Client: A tyrosine on a helix near the target's C-terminus stands out at this site. What are the two proteins?

Consultant: The target is S23 ribosomal protein from Bacteroidota, possibly just one domain, and its partner is a 63-residue minibinder. Every structure and outcome here is computed, with no laboratory measurement behind it.

Client: The target sequence is: MKRFEDLEVYQKAFEFSIKIYKITSSKIFDSNIKNQIQRAVLSIPLNIAEGFELQSNKQFVKFLYISKGSSGEVRSLLRICERLEYLESKNVQELIIESENISKQLSKFINYLKRSEIY

The starting binder is: GKKRIEYTLEELEDLAKIFRANPQEAVENLAELRGFASVSLAEEPDEDGLYTVTFYLTEEDAQ

Computed backbone of the complex, before any changes:
Amino acid sequence: MKRFEDLEVYQKAFEFSIKIYKITSSKIFDSNIKNQIQRAVLSIPLNIAEGFELQSNKQFVKFLYISKGSSGEVRSLLRICERLEYLESKNVQELIIESENISKQLSKFINYLKRSEIY
Amino acid sequence: GKKRIEYTLEELEDLAKIFRANPQEAVENLAELRGFASVSLAEEPDEDGLYTVTFYLTEEDAQ
Repeated sequence: MKRFEDLEVYQKAFEFSIKIYKITSSKIFDSNIKNQIQRAVLSIPLNIAEGFELQSNKQFVKFLYISKGSSGEVRSLLRICERLEYLESKNVQELIIESENISKQLSKFINYLKRSEIY
Repeated sequence: GKKRIEYTLEELEDLAKIFRANPQEAVENLAELRGFASVSLAEEPDEDGLYTVTFYLTEEDAQ
């Protein structure tokens, strides 16, 4: 039996969340922006976990889409942090790539779940 | 009832990566998440290079 912890995308989202928390906590003093990016990034792994535990494929797909949307929100907030010079451009680019890879993995997983749907 | 899906080797390897498993385990995990009773994975591809995965709704359907 598998657990949501066994999913590659969960592991990547979990580690990404920790990385974002560490970077933003040490570098960003604008509490509104810091809180928004931290909320958005944490939403990625938590929605994967919640969707998995509902034991309904339709609900799981719905929650995976929420996680994907949150990864896009993180990307947008990272661009804002770059423009406001809260984070260095090189670091922002690396984080954006990581967020995009998570989004791609979510899309692939969603597609496998949808293709195997019972009619 | 049963459902057949054809996958390329790359698609099977991607699914295996998603579940951090081998391809056979990955299709079994997908079947379980989708509510199928069992699944079979073709050991050899067809003439187009596609591997057939058959998902069985019940154990009776698999026999």

The binder's Leu15, in its first helix, rests against that tyrosine, the target's Tyr112. Does Leu15His impair binding?

Consultant: Yes, predicted binding is severely impaired, and the binder has no reliable placement. A polar imidazole probably cannot replace leucine's hydrophobic contact with the ring.

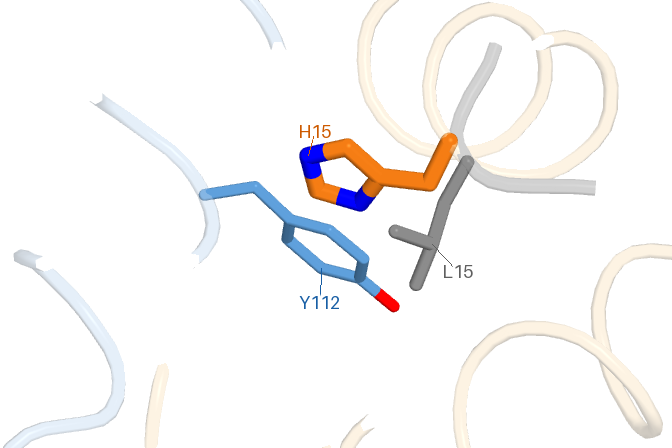
Leu15His beside the target's Tyr112, with the old side chain gray, the new one orange and target residues blue. Only one of the repeated predictions is pictured each time, with dashes for its possible hydrogen bonds; the text counts only contacts that most of the models share.

Client: Leu30, in the binder's second helix, touches the target's Tyr112, Leu113 and Ser116. Is Leu30Ala bad news?

Consultant: Very bad news for predicted binding, with no dependable complex. Alanine is probably too short to fill the space between those residues.

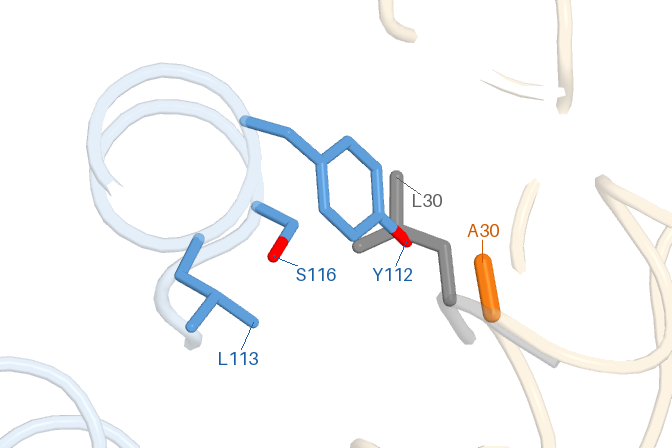
Leu30Ala with the target's Tyr112, Leu113 and Ser116.

Client: Back to the binder's Leu15, against the target's Tyr112. True or false: Leu15Tyr would boost affinity.

Consultant: False; expected affinity falls steeply, and the arrangement becomes uncertain. A bulky ring may not fit where leucine does.

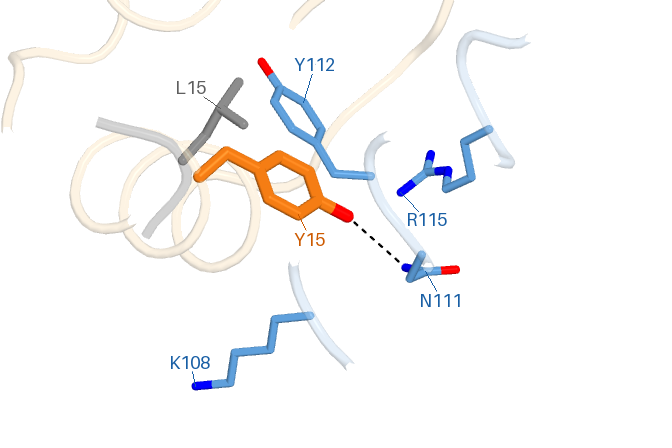
Leu15Tyr with the target's Lys108, Asn111, Tyr112 and Arg115.

Client: Asp14, in the binder's first helix, forms a salt bridge with the target's Lys108. Is binding diminished in the Asp14Ile design?

Consultant: Yes, greatly, in the prediction, and no trustworthy placement emerges. Isoleucine cannot pair with lysine's charge, which may explain the loss.

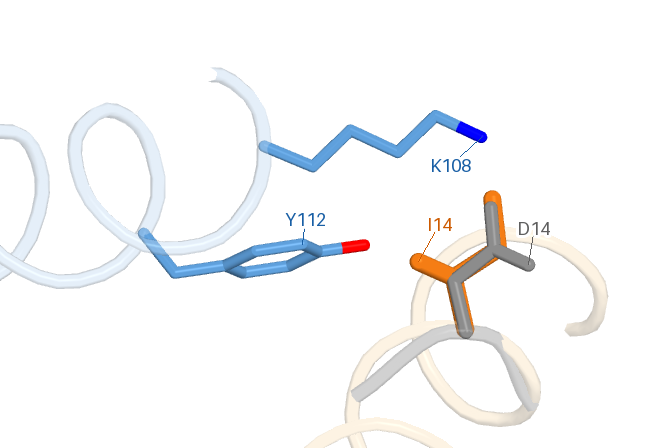
Asp14Ile with the target's Lys108 and Tyr112.

Client: Tyr7, on the binder's first strand, lies against the target's Tyr112 and Arg115. Does Tyr7Gln impair binding?

Consultant: Yes, modelled binding is badly impaired, leaving the docking in doubt. Glutamine presumably lacks the broad aromatic surface that suits both neighbours.

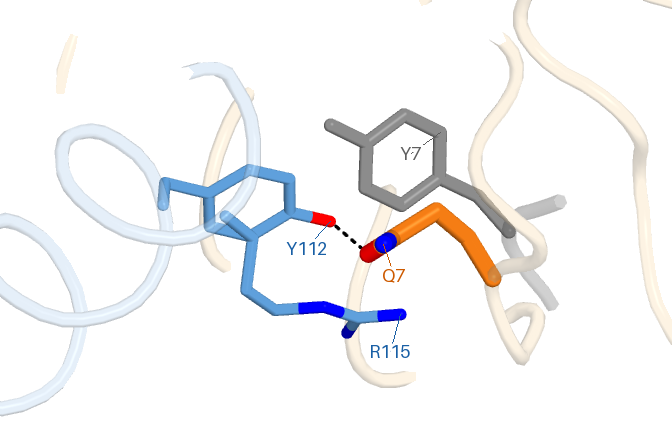
Tyr7Gln with the target's Tyr112 and Arg115.

Client: Phe36, in a binder loop, touches the target's Ile118. Is Phe36Tyr bad news?

Consultant: No, it's good news for predicted binding, and this becomes the parent sequence, on which further changes are made. Tyr36 keeps the Ile118 contact, also meets the target's Ser116 and hydrogen-bonds to its backbone. The added hydroxyl probably anchors the loop without sacrificing the ring's packing.

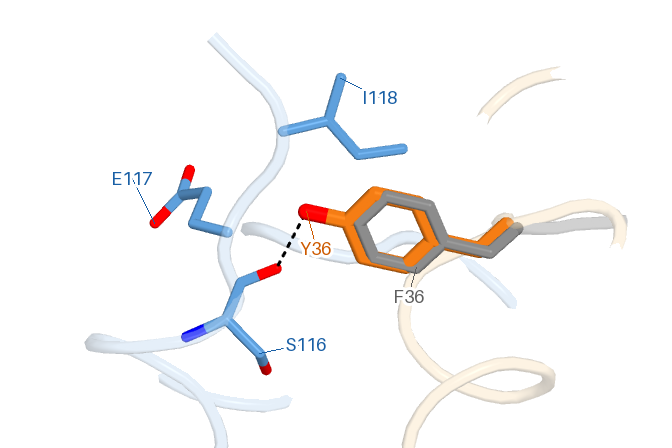
Phe36Tyr with the target's Ser116, Glu117 and Ile118.

Client: The binder's Glu6 has a backbone hydrogen bond with the target's Arg115. Its Glu11 forms a salt bridge with Arg115, and touches Tyr112 with a backbone hydrogen bond. Its Leu33 sits among the target's Phe52, Phe60, Phe109 and Leu113. True or false: Glu6Tyr + Glu11Arg + Leu33His would boost affinity.

Consultant: False; computed affinity drops sharply, with no credible complex. Arg11 could repel Arg115, and His33 brings polarity to a hydrophobic patch, but no single change can be blamed.

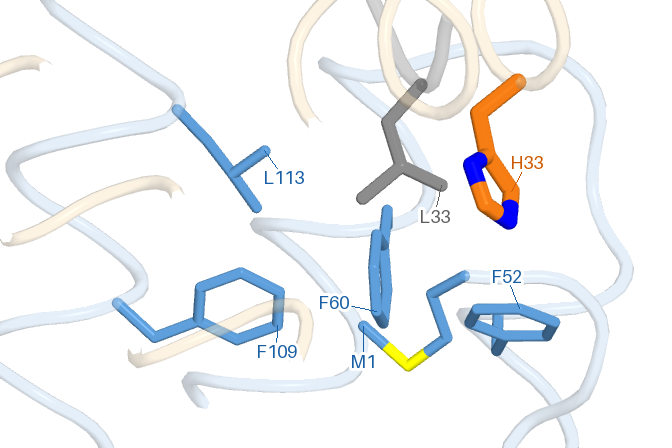
Leu33His with the target's Met1, Phe52, Phe60, Phe109 and Leu113.

Client: In the parent sequence, Glu6 bonds to the target's Arg115, Tyr7 rests on its Tyr112, and Leu12 only grazes that ring. Is binding diminished with Glu6His + Tyr7Lys + Leu12Arg?

Consultant: Yes, heavily, by prediction, and the binder's position is unresolved. Losing the Tyr7 ring again is a plausible cause, as is adding positive charge near Arg115, though the effects are inseparable.

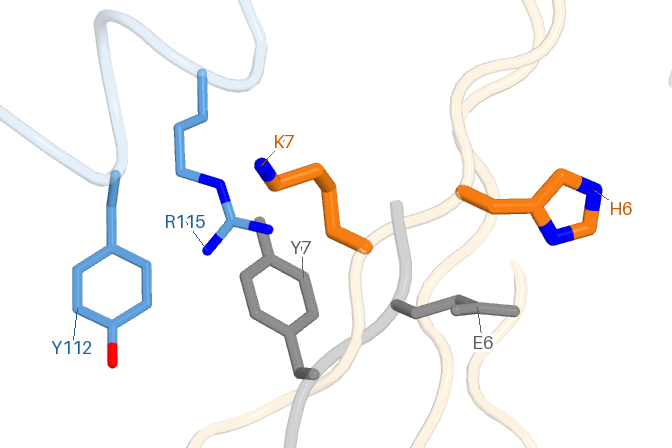
Tyr7Lys and Glu6His laid onto the earlier design's pose, with the target's Tyr112 and Arg115.

Client: The binder's Leu15 still contacts the target's Tyr112. Does Leu15Phe impair binding?

Consultant: Yes, predicted binding is drastically impaired, again without a reliable placement. Histidine, tyrosine and phenylalanine all fare poorly, so the problem seems to be ring shape or bulk more than polarity.

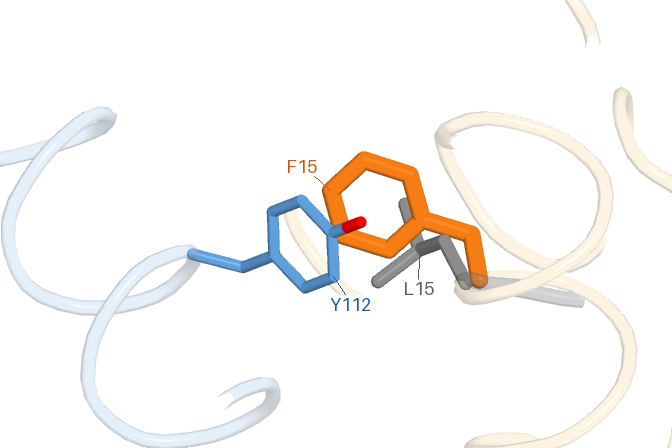
Leu15Phe beside the target's Tyr112.

Client: Ile18, in the binder's first helix, touches the target's Lys108, Phe109 and Tyr112, and bonds backbone to backbone with its Glu8. Is Ile18Met bad news?

Consultant: No, the prediction is good news, and Met18 joins the parent sequence. It keeps the Glu8 bond but packs only against Phe109. The binder's Tyr7, Asp14 and Lys17 gain contacts with Arg115, Tyr112 and Glu8 respectively, while its Arg20 loses a salt bridge to Glu8 and its Leu30 leaves Tyr112. These mixed shifts don't clearly explain the gain.

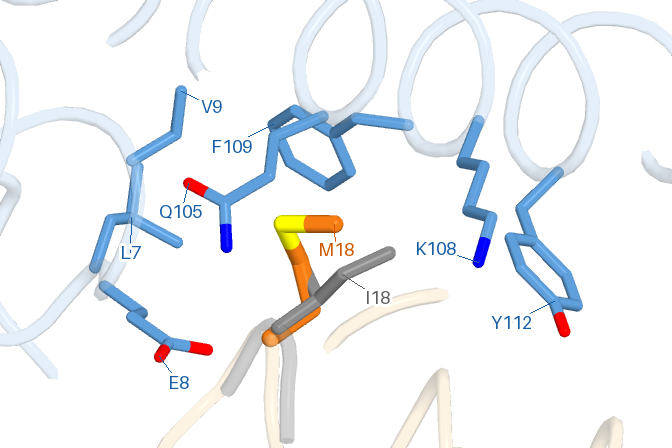
Ile18Met with the target's Glu8, Lys108, Phe109 and Tyr112.

Client: Arg34, in the binder's second helix, lies against the target's Asn57, Leu113 and Ser116, with hydrogen bonds involving the backbone at Asn57 and Leu113. True or false: Arg34Gln would boost affinity.

Consultant: False; expected affinity plunges, and no dependable complex forms. The shorter side chain may miss those contacts in this particular parent sequence, but that is uncertain.

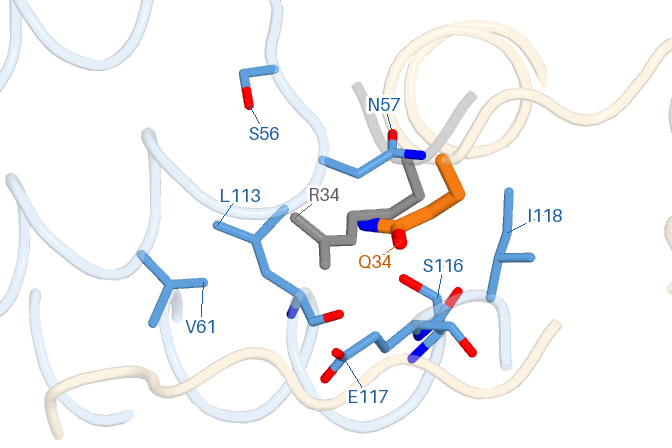
Arg34Gln laid onto the earlier design's pose, with the target's Asn57, Leu113 and Ser116.

Client: The binder's Glu6 bonds to the target's Arg115, its Asp14 pairs with Lys108 and touches Tyr112, and its Glu32 pairs with Lys2. Is binding diminished with Glu6Arg + Asp14Asn + Glu32Lys?

Consultant: Yes, modelled binding is diminished. Arg6 only brushes Arg115, Asn14 only brushes Tyr112, and Lys32 finds no lasting partner. The binder's Lys17 also leaves the target's Glu8. Losing two salt bridges probably matters, though the changes can't be separated.

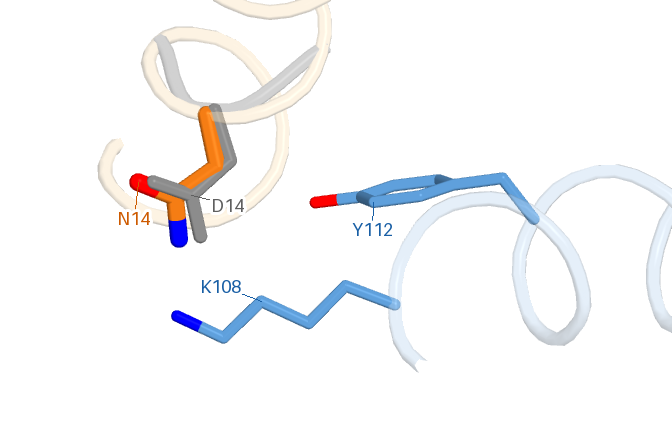
Asp14Asn with the target's Lys108 and Tyr112.

Client: The binder's Glu13 has no stable contact, its Met18 meets the target's Glu8 and Phe109, and its Arg34 meets Asn57, Leu113 and Ser116. Does Glu13Lys + Met18Ile + Arg34Gln impair binding?

Consultant: No, it improves predicted binding, and all three enter the parent sequence. Gln34 hydrogen-bonds to Asn57, Ser116 and the backbone of Leu113. Ile18 regains Lys108 and Tyr112, while Lys13 has no regular partner. The binder's Arg20 recovers its Glu8 salt bridge but loses a bond to the target's Gln11, and the binder's Asp14 and Lys17 lose their Tyr112 and Glu8 contacts. Glutamine's effect seems to depend on the accompanying changes, and this design alone can't apportion credit.

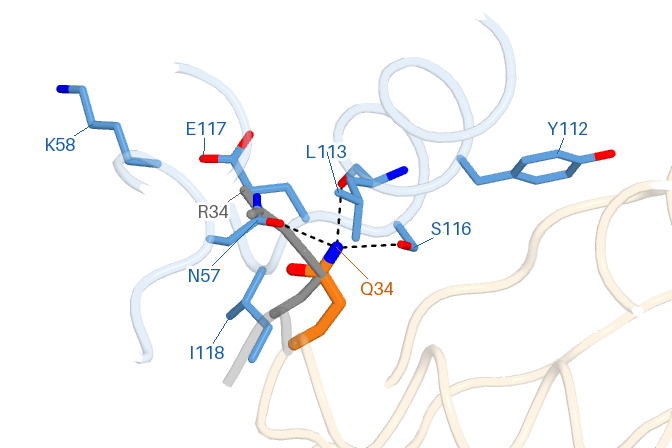
Arg34Gln with the target's Asn57, Leu113 and Ser116.

Client: Phe19, ending the binder's first helix, nestles against the target's Met1, Leu7 and Phe109. Is Phe19Tyr bad news?

Consultant: Yes, very bad news in the prediction. Tyr19 keeps Leu7 and Phe109 but loses Met1. Despite some new contacts elsewhere, the binder's Ile18, Glu32 and Leu33 lose the target's Lys108, Lys2 and Phe52 respectively. A hydroxyl probably suits this hydrophobic pocket poorly and shifts the binder.

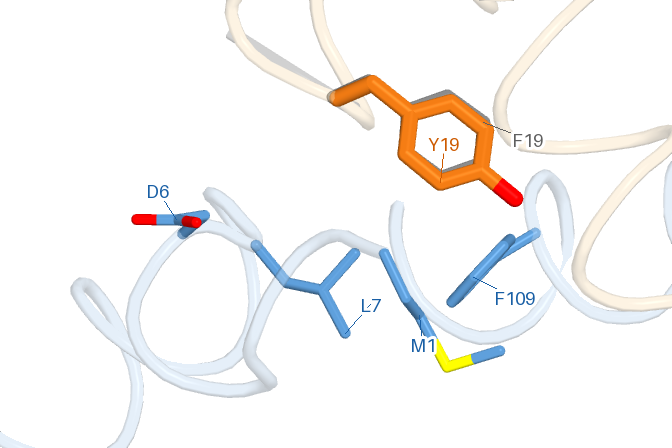
Phe19Tyr with the target's Met1, Asp6, Leu7 and Phe109.

Client: The binder's Leu12 skims the target's Tyr112, its Ile18 meets Glu8, Lys108, Phe109 and Tyr112, and its loop residue Leu57 touches Ile118. True or false: Leu12Tyr + Ile18Asn + Leu57Tyr would boost affinity.

Consultant: False; computed affinity goes far down. Tyr12 makes no persistent contact, while Tyr57 adds the target's Tyr119. Asn18 gains a hydrogen bond to the target's Gln105 but gives up Lys108 and Tyr112, and the binder's Arg20 loses its salt bridge. A polar residue at 18 may be costly, though that change isn't isolated.

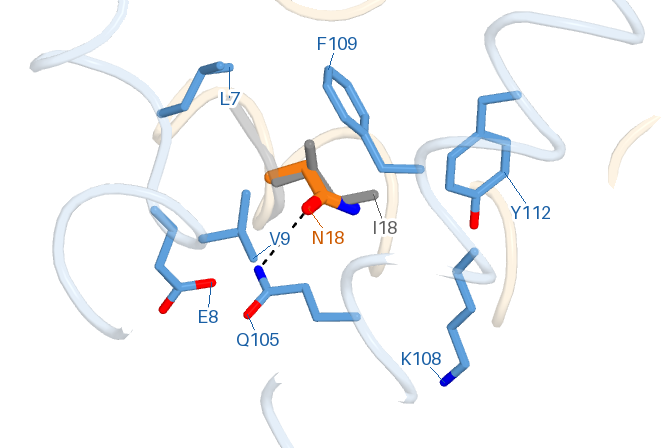
Ile18Asn with the target's Glu8, Gln105, Lys108, Phe109 and Tyr112.

Client: Lys3, on the binder's first strand, hydrogen-bonds to the backbone of the target's Arg115 and Glu117. Is binding diminished with Lys3Asp?

Consultant: Yes, predicted binding is diminished. Asp3 holds no regular contact, probably because a short, negative side chain cannot donate hydrogen bonds to backbone carbonyls.

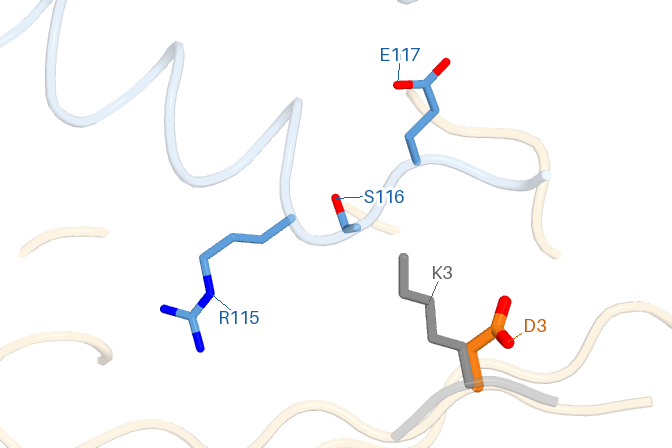
Lys3Asp with the target's Arg115, Ser116 and Glu117.

Client: Arg20, in a binder loop, lies against the target's Glu8 and forms a salt bridge with it. Does Arg20Gly impair binding?

Consultant: Yes, modelled binding is severely impaired. Gly20 makes no lasting contact, although the binder's Asp14 and Lys17 pick up the target's Tyr112 and Glu8. Glycine removes both charge and packing, and may loosen the loop.

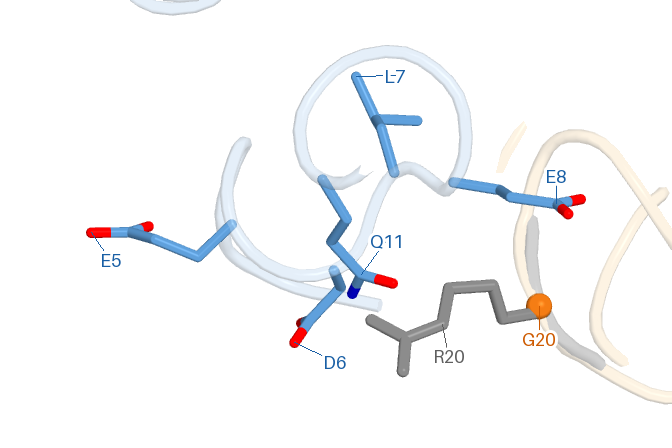
Arg20Gly with the target's Asp6, Leu7, Glu8 and Gln11.

Client: The binder's Gln34 hydrogen-bonds to the target's Asn57, Ser116 and the Leu113 backbone. Is Gln34Arg bad news?

Consultant: Yes, it's bad news for expected binding. Arg34 touches more residues, including the target's Glu117, but loses the Ser116 hydrogen bond, and the binder's Glu32 loses its salt bridge to the target's Lys2. This isolates glutamine's advantage in the present parent sequence, where its compact amide apparently fits better.

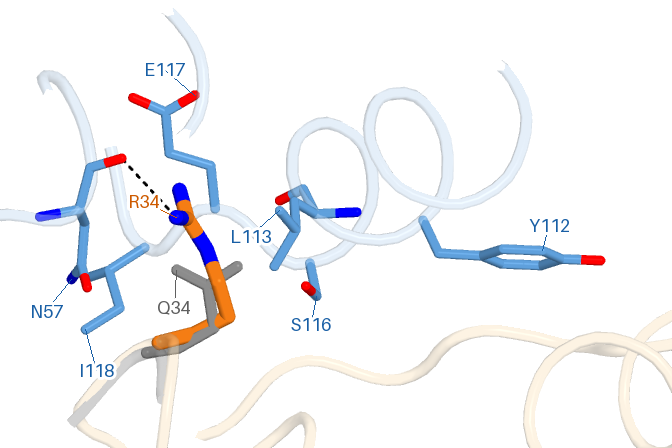
Gln34Arg with the target's Asn57, Leu113, Ser116 and Glu117.

Client: The binder's Lys3 bonds to the target's backbone at Arg115 and Glu117, its Glu11 engages Tyr112 and Arg115, and its Glu32 pairs with Lys2. True or false: Lys3Arg + Glu11Gly + Glu32Ile would boost affinity.

Consultant: False; predicted affinity goes down. Arg3 keeps both bonds and adds one to the target's Tyr119, but Gly11 hardly reaches Tyr112 and Ile32 has no stable partner. Two lost salt bridges may outweigh the gain, though the individual effects are unknown.

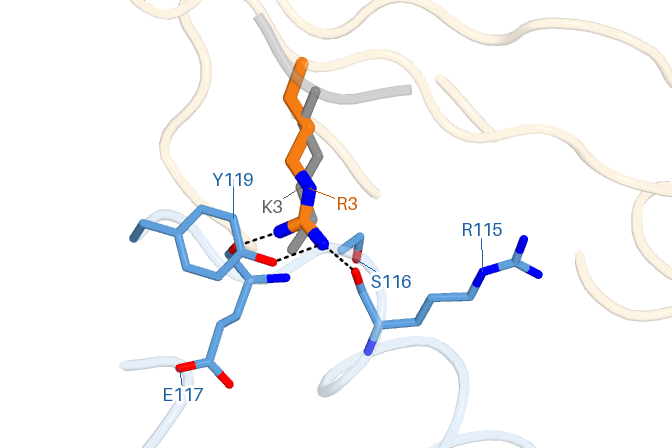
Lys3Arg with the target's Arg115, Ser116, Glu117 and Tyr119.

Client: Which design is best overall?

Consultant: The one carrying Glu13Lys + Arg34Gln + Phe36Tyr. It is predicted to bind far better than the starting binder, with a confidently modelled interface. Its sequence is: GKKRIEYTLEELKDLAKIFRANPQEAVENLAELQGYASVSLAEEPDEDGLYTVTFYLTEEDAQ

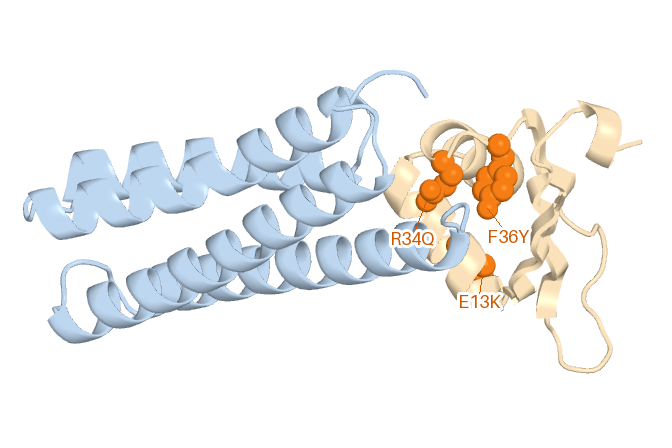
The final complex, with the target pale blue, the binder pale orange and side chains that differ from the start as orange spheres.

Client: What does this target want from a binder?

Consultant: The predictions favor hydrophobic cover around the target's Tyr112 and Phe109, from the binder's Tyr7, Leu15, Phe19 and Leu30, with isoleucine or methionine at 18. Near the target's Ser116 they favor hydrogen bonds from the binder's Tyr36 and Gln34, the latter when accompanied by Lys13 and Ile18.

Around that core, they favor complementary charges: the binder's Asp14 for the target's Lys108, its Arg20 for Glu8, and its Lys3 for the backbone at Arg115 and Glu117. Keeping the binder's Glu11, Glu32 and Leu33 also looks prudent, though the evidence comes only from combined changes. They disfavor rings at binder position 15, losing the ring at 7, a hydroxyl at 19, a small residue at 30 and stripping away the charged contacts.